This site on a glutathione transferase from Mycosphaerellales posed a mostly hydrophobic packing problem. Its helices presented aliphatic, aromatic and proline side chains, interspersed with a few hydroxyl and charged groups. A binder had to cover the greasy surface without leaving those polar groups buried and unpaired.

Target sequence: MSAAALLPITSTFALPLSIYHIFLQVRVSFKRIASRTSLEASSKPQSEKNDDPLLAAFRAQSNFTENVPLALILAGAVELNGGSKTVLTAALSALVVFRIAHAEYGLMAKGYGGKGRPIGFFGTAGVIVGLAAYGAWLARGN

Starting minibinder, 77 residues: GVREAAKDYITKLYERYKDDEGGDYKFFADVATIFTVMPIAKDSPEIEKALEKALKKAEENGDDPKVSAIKLILAAA

Structure prediction before any mutation:
Amino acid sequence: MSAAALLPITSTFALPLSIYHIFLQVRVSFKRIASRTSLEASSKPQSEKNDDPLLAAFRAQSNFTENVPLALILAGAVELNGGSKTVLTAALSALVVFRIAHAEYGLMAKGYGGKGRPIGFFGTAGVIVGLAAYGAWLARGN
Amino acid sequence: GVREAAKDYITKLYERYKDDEGGDYKFFADVATIFTVMPIAKDSPEIEKALEKALKKAEENGDDPKVSAIKLILAAA
């Protein structure tokens, strides 16, 4: 039994999630550079107010890193235990949508107040809890 | 518009995967990739330009799902 044969769905979805993870990291680096350039042009920095693009980018990257690797581990456990192909596909598709909603339509929205932030947060939490429960159910022989 | 580009992409992607083993999860993973690339293209003019070049190459190669994918991404950006 090969590892590649055991995790085709989780592995296939890992690609878009990894691309987005790298984008979130690169965006933090660019915002950090832009922040230093702005500070060098101004003697009185004003960047800590409601619209700090570096802070928003950093929180988007950090929240992704805190949640998505766990979600992938749980999806892998479900897949290894013979979980439904349909359930895994739906859960991982939803995860991608929730992460993009959280970052791009929540934290990167003006004032950190985009509706994507609560939708992405609670949606991601639902995927994680659902996969954990399903995986545990499968592991008990069900 | 974006709706027509999305319909075209979904149609061509379905045709690509309808007879493929495991095509259902591959279909949705490809759609998910489009969702990840859209904000990247919106945020970076350099990547948008690279996608325009990739579109011309995909058209030359006759890769219809790739052509539709890039058109959708550029339409949404």

All structures and binding effects here are computed estimates that only experiments could confirm. The starting design met the target through its second helix. Each trial mutated the incumbent, meaning the best binder so far, and was compared with it.

## Trial 1: T36->W

Predicted binding after T36->W deteriorated sharply. The binder's T36 had sat midway along the interface, against target P16 and Y20, and the variant could not be placed reliably. The indole was probably too large for that space.

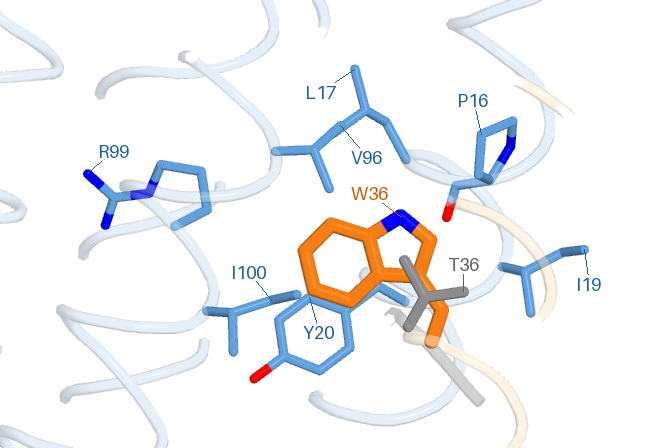
T36->W near target P16 and Y20, with the old side chain gray, the new one orange and target residues blue. These views use one predicted model apiece and draw its polar contacts as dashes; the text counts only contacts that most of the models share.

## Trial 2: Y25->W and A32->Y

The pair Y25->W and A32->Y was predicted to underperform the incumbent badly. Binder Y25 had rested on target P8, I9, T12 and T89, and binder A32 on target P16 and V96. No convincing complex emerged. Crowding was plausible, but either enlargement could have caused it.

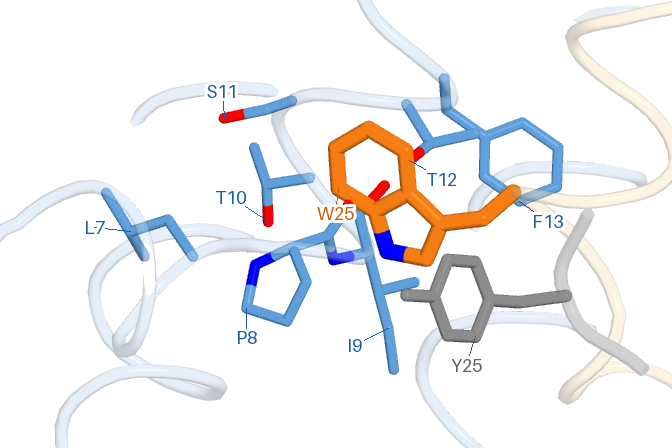
Y25->W, laid onto the incumbent's pose, near target P8, I9 and T12.

## Trial 3: F28->E and P39->A

As for F28->E with P39->A, modelled binding stayed about where it was, and neither was kept. Binder E28 still touched target T89, while position 39 traded target E104 for I100. Binder F35 gained target V97 and I100, binder T36 exchanged target P16 for I100, and binder D43 lost target F23. The gains and losses may have cancelled.

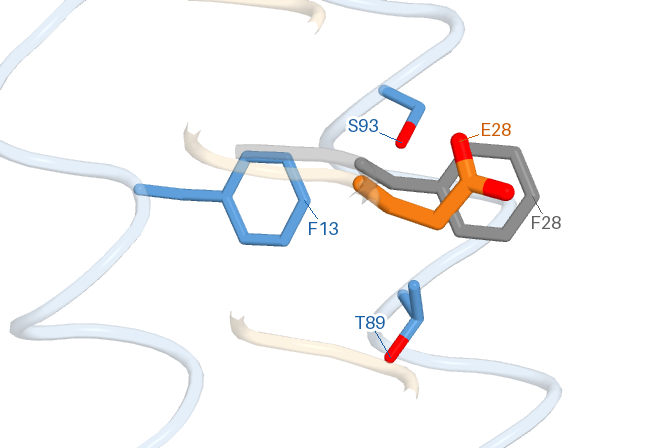
F28->E beside target F13, T89 and S93.

## Trial 4: F28->T and T36->L

Computed binding weakened after F28->T and T36->L. The mutations removed a ring from target T89 and lengthened the side chain facing target P16 and Y20. With the new binding geometry uncertain, neither could be singled out.

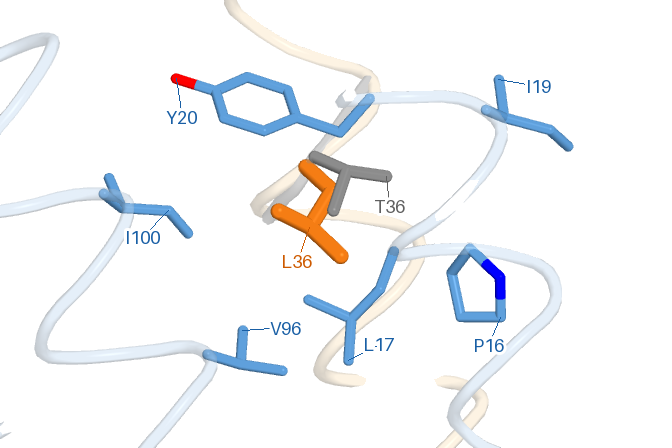
T36->L near target P16, Y20 and I100.

## Trial 5: Y25->F and A29->S

Y25->F with A29->S fell far behind the incumbent in the predictions. Binder position 25 lost its hydroxyl, while position 29, previously tucked against target T12 and F13, gained one. No dependable pose resulted. Burying an unpaired serine hydroxyl can be costly, though the tyrosine's hydroxyl may also have mattered.

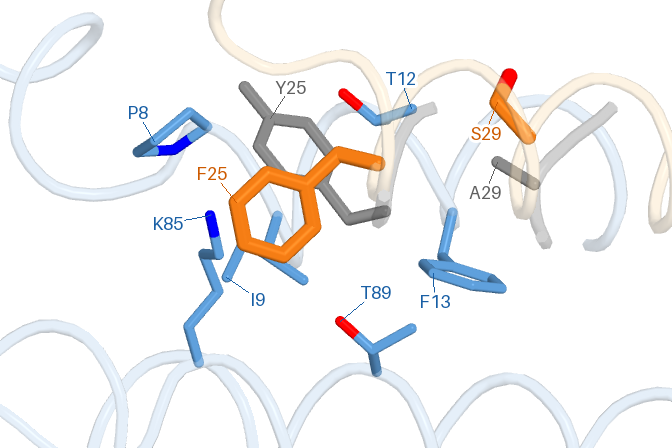
Y25->F and A29->S, laid onto the incumbent's pose, near target I9, T12 and F13.

## Trial 6: A29->T and A32->V

With A29->T and A32->V, expected binding got much worse. The alanines had fitted against target T12, F13, P16 and V96, and their replacements had no clear placement. The beta-branched side chains may have held the helices apart, and they also favor helix less than alanine does.

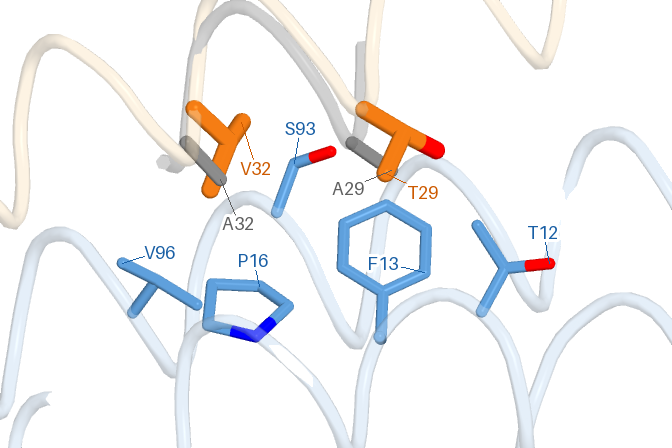
A29->T and A32->V facing target T12, F13, P16 and V96.

## Trial 7: A32->L and I40->T

Predicted binding dropped steeply after A32->L and I40->T. The bound arrangement was unresolved. Leucine might have crowded target P16 and V96, while threonine offered target F23 less hydrophobic surface than isoleucine had.

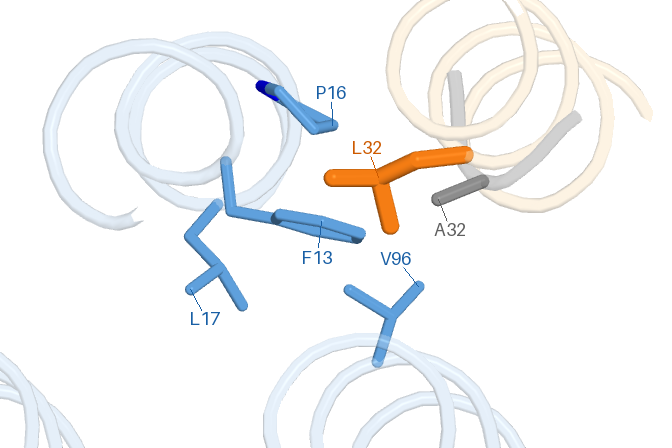
A32->L, laid onto the incumbent's pose, near target F13, P16 and V96.

## Trial 8: Y25->H and F28->K

The Y25->H and F28->K variant was computed to trail the incumbent by a wide margin. Both original rings had touched target T89, with the tyrosine also covering target P8, I9 and T12. More polar replacements probably suited that patch poorly, though there was no trustworthy complex to inspect.

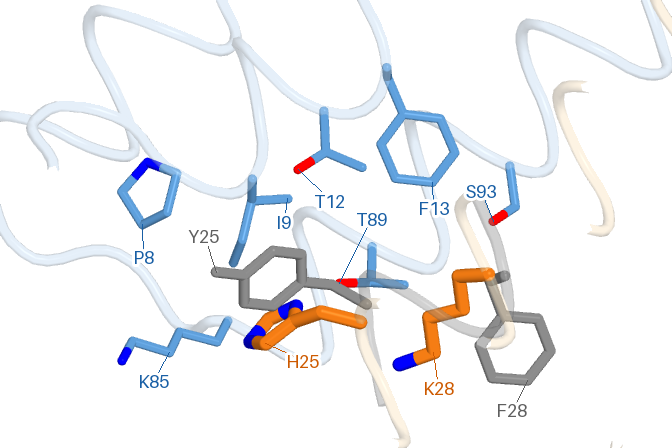
Y25->H and F28->K near target P8, I9, K85 and T89.

## Trial 9: D43->S

When it came to D43->S, predicted binding was essentially unchanged, so the incumbent stayed. Serine touched target F23 just as aspartate had, suggesting that the carboxylate contributed little there.

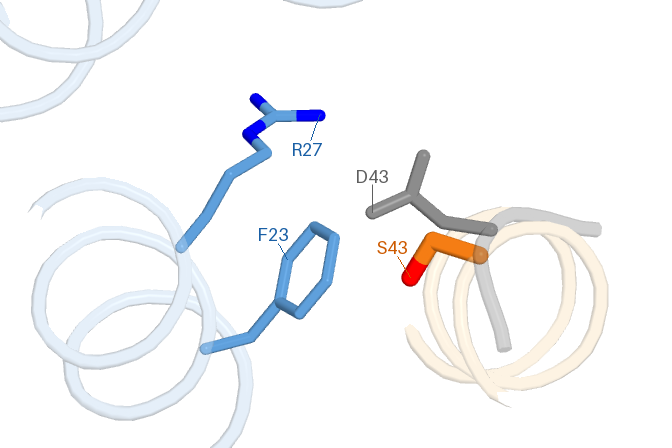
D43->S beside target F23 and R27.

## Trial 10: A29->I and F35->Y

Modelled binding after A29->I and F35->Y deteriorated severely, leaving no well-defined pose. Binder F35 had only grazed target I100, whereas binder A29 had lain directly against target T12 and F13. That made isoleucine's bulk the likelier culprit, although it was not tested alone.

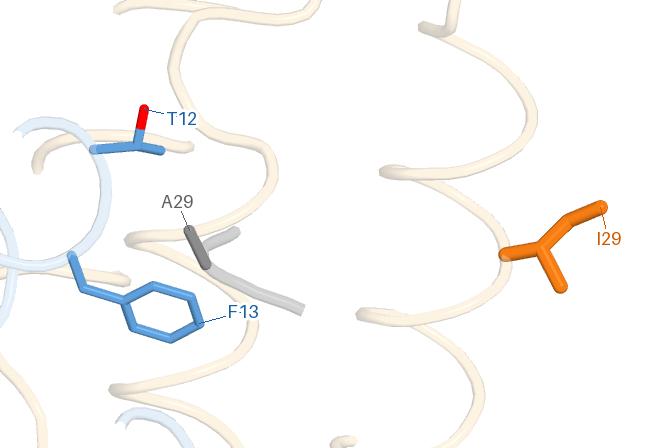
A29->I, laid onto the incumbent's pose, beside target T12 and F13.

## Trial 11: A29->M and F35->E

A29->M with F35->E ranked far below the incumbent in predicted binding. Its contacts could not be assigned. Even a flexible methionine may have been too big beside target T12 and F13, and glutamate would have brought charge toward the target's nonpolar I100.

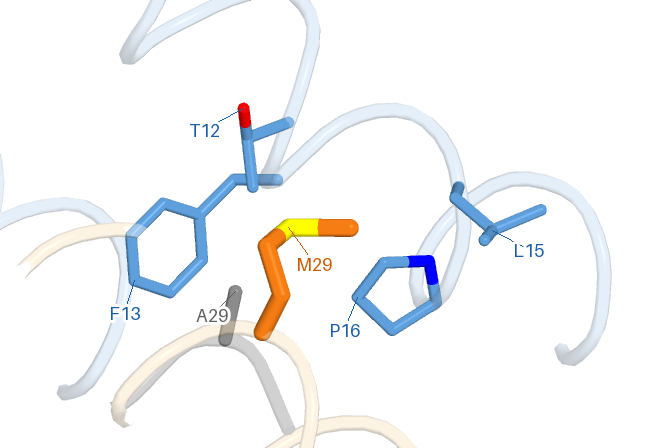
A29->M, laid onto the incumbent's pose, near target T12, F13 and P16.

## Trial 12: F28->S

With F28->S, computed binding got worse, and the starting design remained the incumbent. The ring had leaned on target T89, and the serine variant's placement was uncertain. Since glutamate had preserved that contact in trial 3, reach may have mattered more than aromaticity.

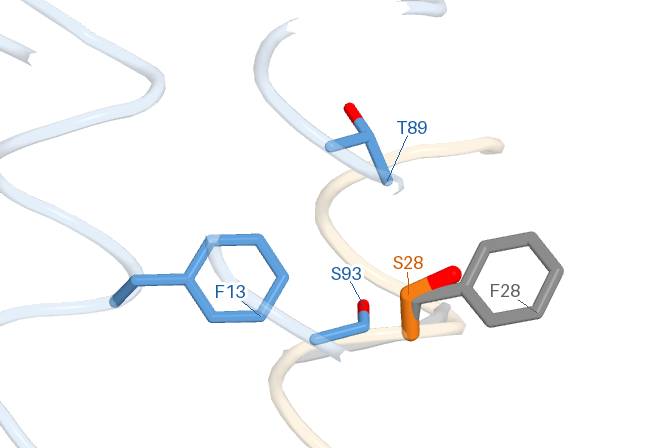
F28->S near target F13, T89 and S93.

## Trial 13: P39->T

Predicted binding improved after P39->T, and this variant became the incumbent. Binder T39 kept the proline's contact with target E104 and added I100. Binder F35 also settled against target V97 and I100, and binder I40 reached target Y20. Proline lacks a backbone NH and distorts helices, so replacing it may have let this stretch sit more snugly. That might not be the whole explanation, since alanine here, alongside F28->E, had only tied.

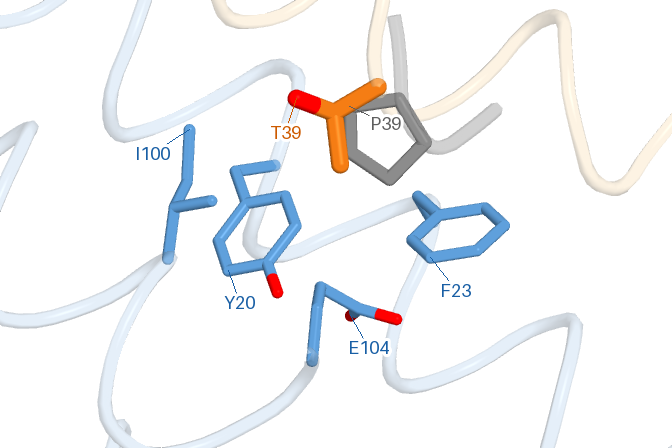
P39->T among target Y20, F23, I100 and E104.

## Trial 14: A29->G and D43->Q

Together, A29->G and D43->Q were predicted to outperform the incumbent, and both were carried forward. Binder D43 had no persistent contact in the T39 background, but Q43 lay against target F23 and hydrogen-bonded to target R27 and E104. Glutamine is longer than aspartate, and its amide can both accept from arginine and donate to glutamate. Meanwhile, binder G29 only brushed target T12 and F13, and binder A32 gained target F13, perhaps through a closer approach. Either mutation, or both, could have supplied the benefit.

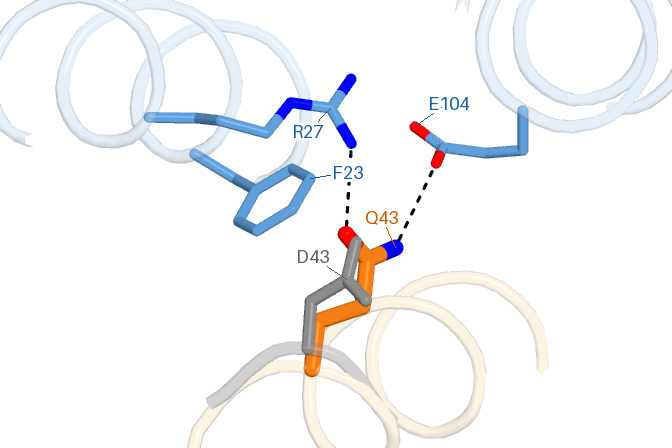
D43->Q beside target F23, R27 and E104.

## Trial 15: I40->F

As for I40->F, modelled binding got far worse, and isoleucine was retained. Binder I40 had nestled against target I19, Y20 and F23, of which phenylalanine kept only F23. Binder T39 swapped target I100 for F23, and binder Q43 lost its hydrogen bonds to target R27 and E104. The rigid ring apparently fitted poorly and displaced its neighbors.

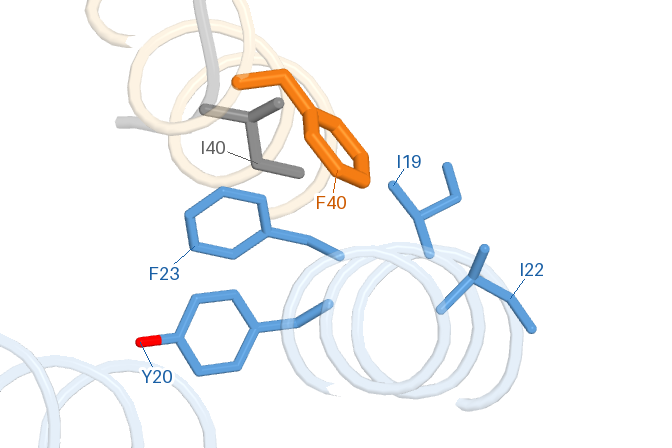
I40->F near target I19, Y20 and F23.

## Trial 16: G22->D and E48->Q

Computed binding strengthened after G22->D and E48->Q, and both were kept. Binder G22, in a loop, had made no lasting contact, whereas D22 formed a salt bridge with target K85. Position 48, in the binder's third helix, had no steady target partner before or after. The salt bridge was the more evident explanation, but an indirect effect of Q48 could not be excluded.

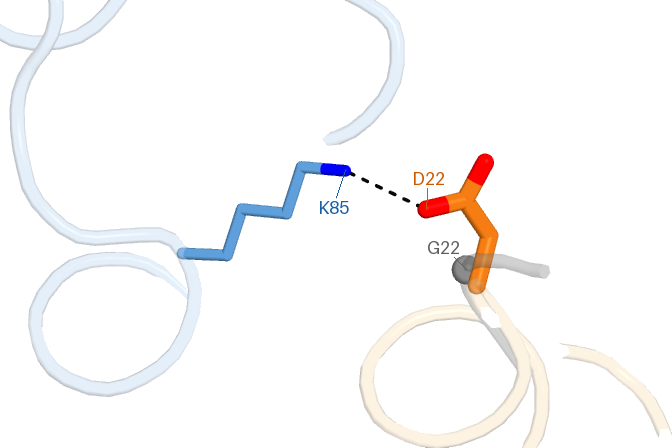
G22->D beside target K85.

## The resulting design

The best design overall carried G22->D, A29->G, P39->T, D43->Q and E48->Q. Its predicted binding ranked far above that of the starting design, and its interface was modelled with confidence.

Final sequence: GVREAAKDYITKLYERYKDDEDGDYKFFGDVATIFTVMTIAKQSPEIQKALEKALKKAEENGDDPKVSAIKLILAAA

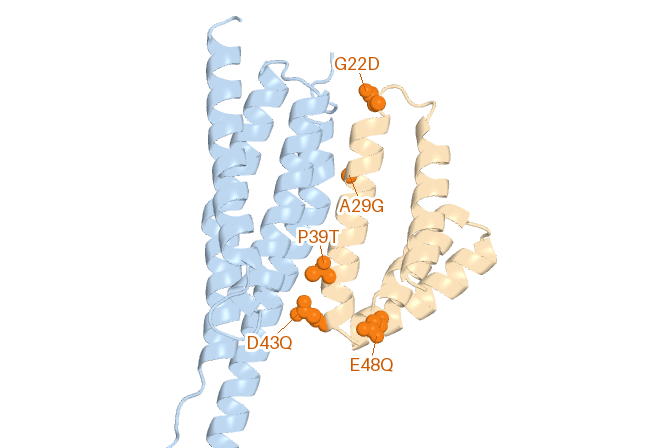
The final complex, with the target pale blue, the binder pale orange and side chains that differ from the start as orange spheres.

## What the target wanted

The predictions favored a helix that alternated very small residues with larger packing groups. Binder Y25 covered target P8, I9, T12 and T89, supported by a long side chain at 28. Glycine or alanine at 29, alanine at 32 and threonine at 36 suited the stretch from target T12 to Y20. Farther along, binder F35 covered target V97 and I100, threonine was preferred to proline at 39, and binder I40 fitted target I19, Y20 and F23.

At the ends of the interface, the favored design paired the target's charges, using glutamine at 43 for target R27 and E104 and aspartate at 22 for target K85. Each arrived with another mutation, so its individual value remained an inference.

The predictions argued most directly against tryptophan at binder position 36, phenylalanine at 40 and serine at 28. Every variant that enlarged 29 or 32 or replaced Y25 also fared much worse, though always as a double mutant. Overall, they favored keeping the middle of the binding face compact and avoiding extra bulk there, however hydrophobic.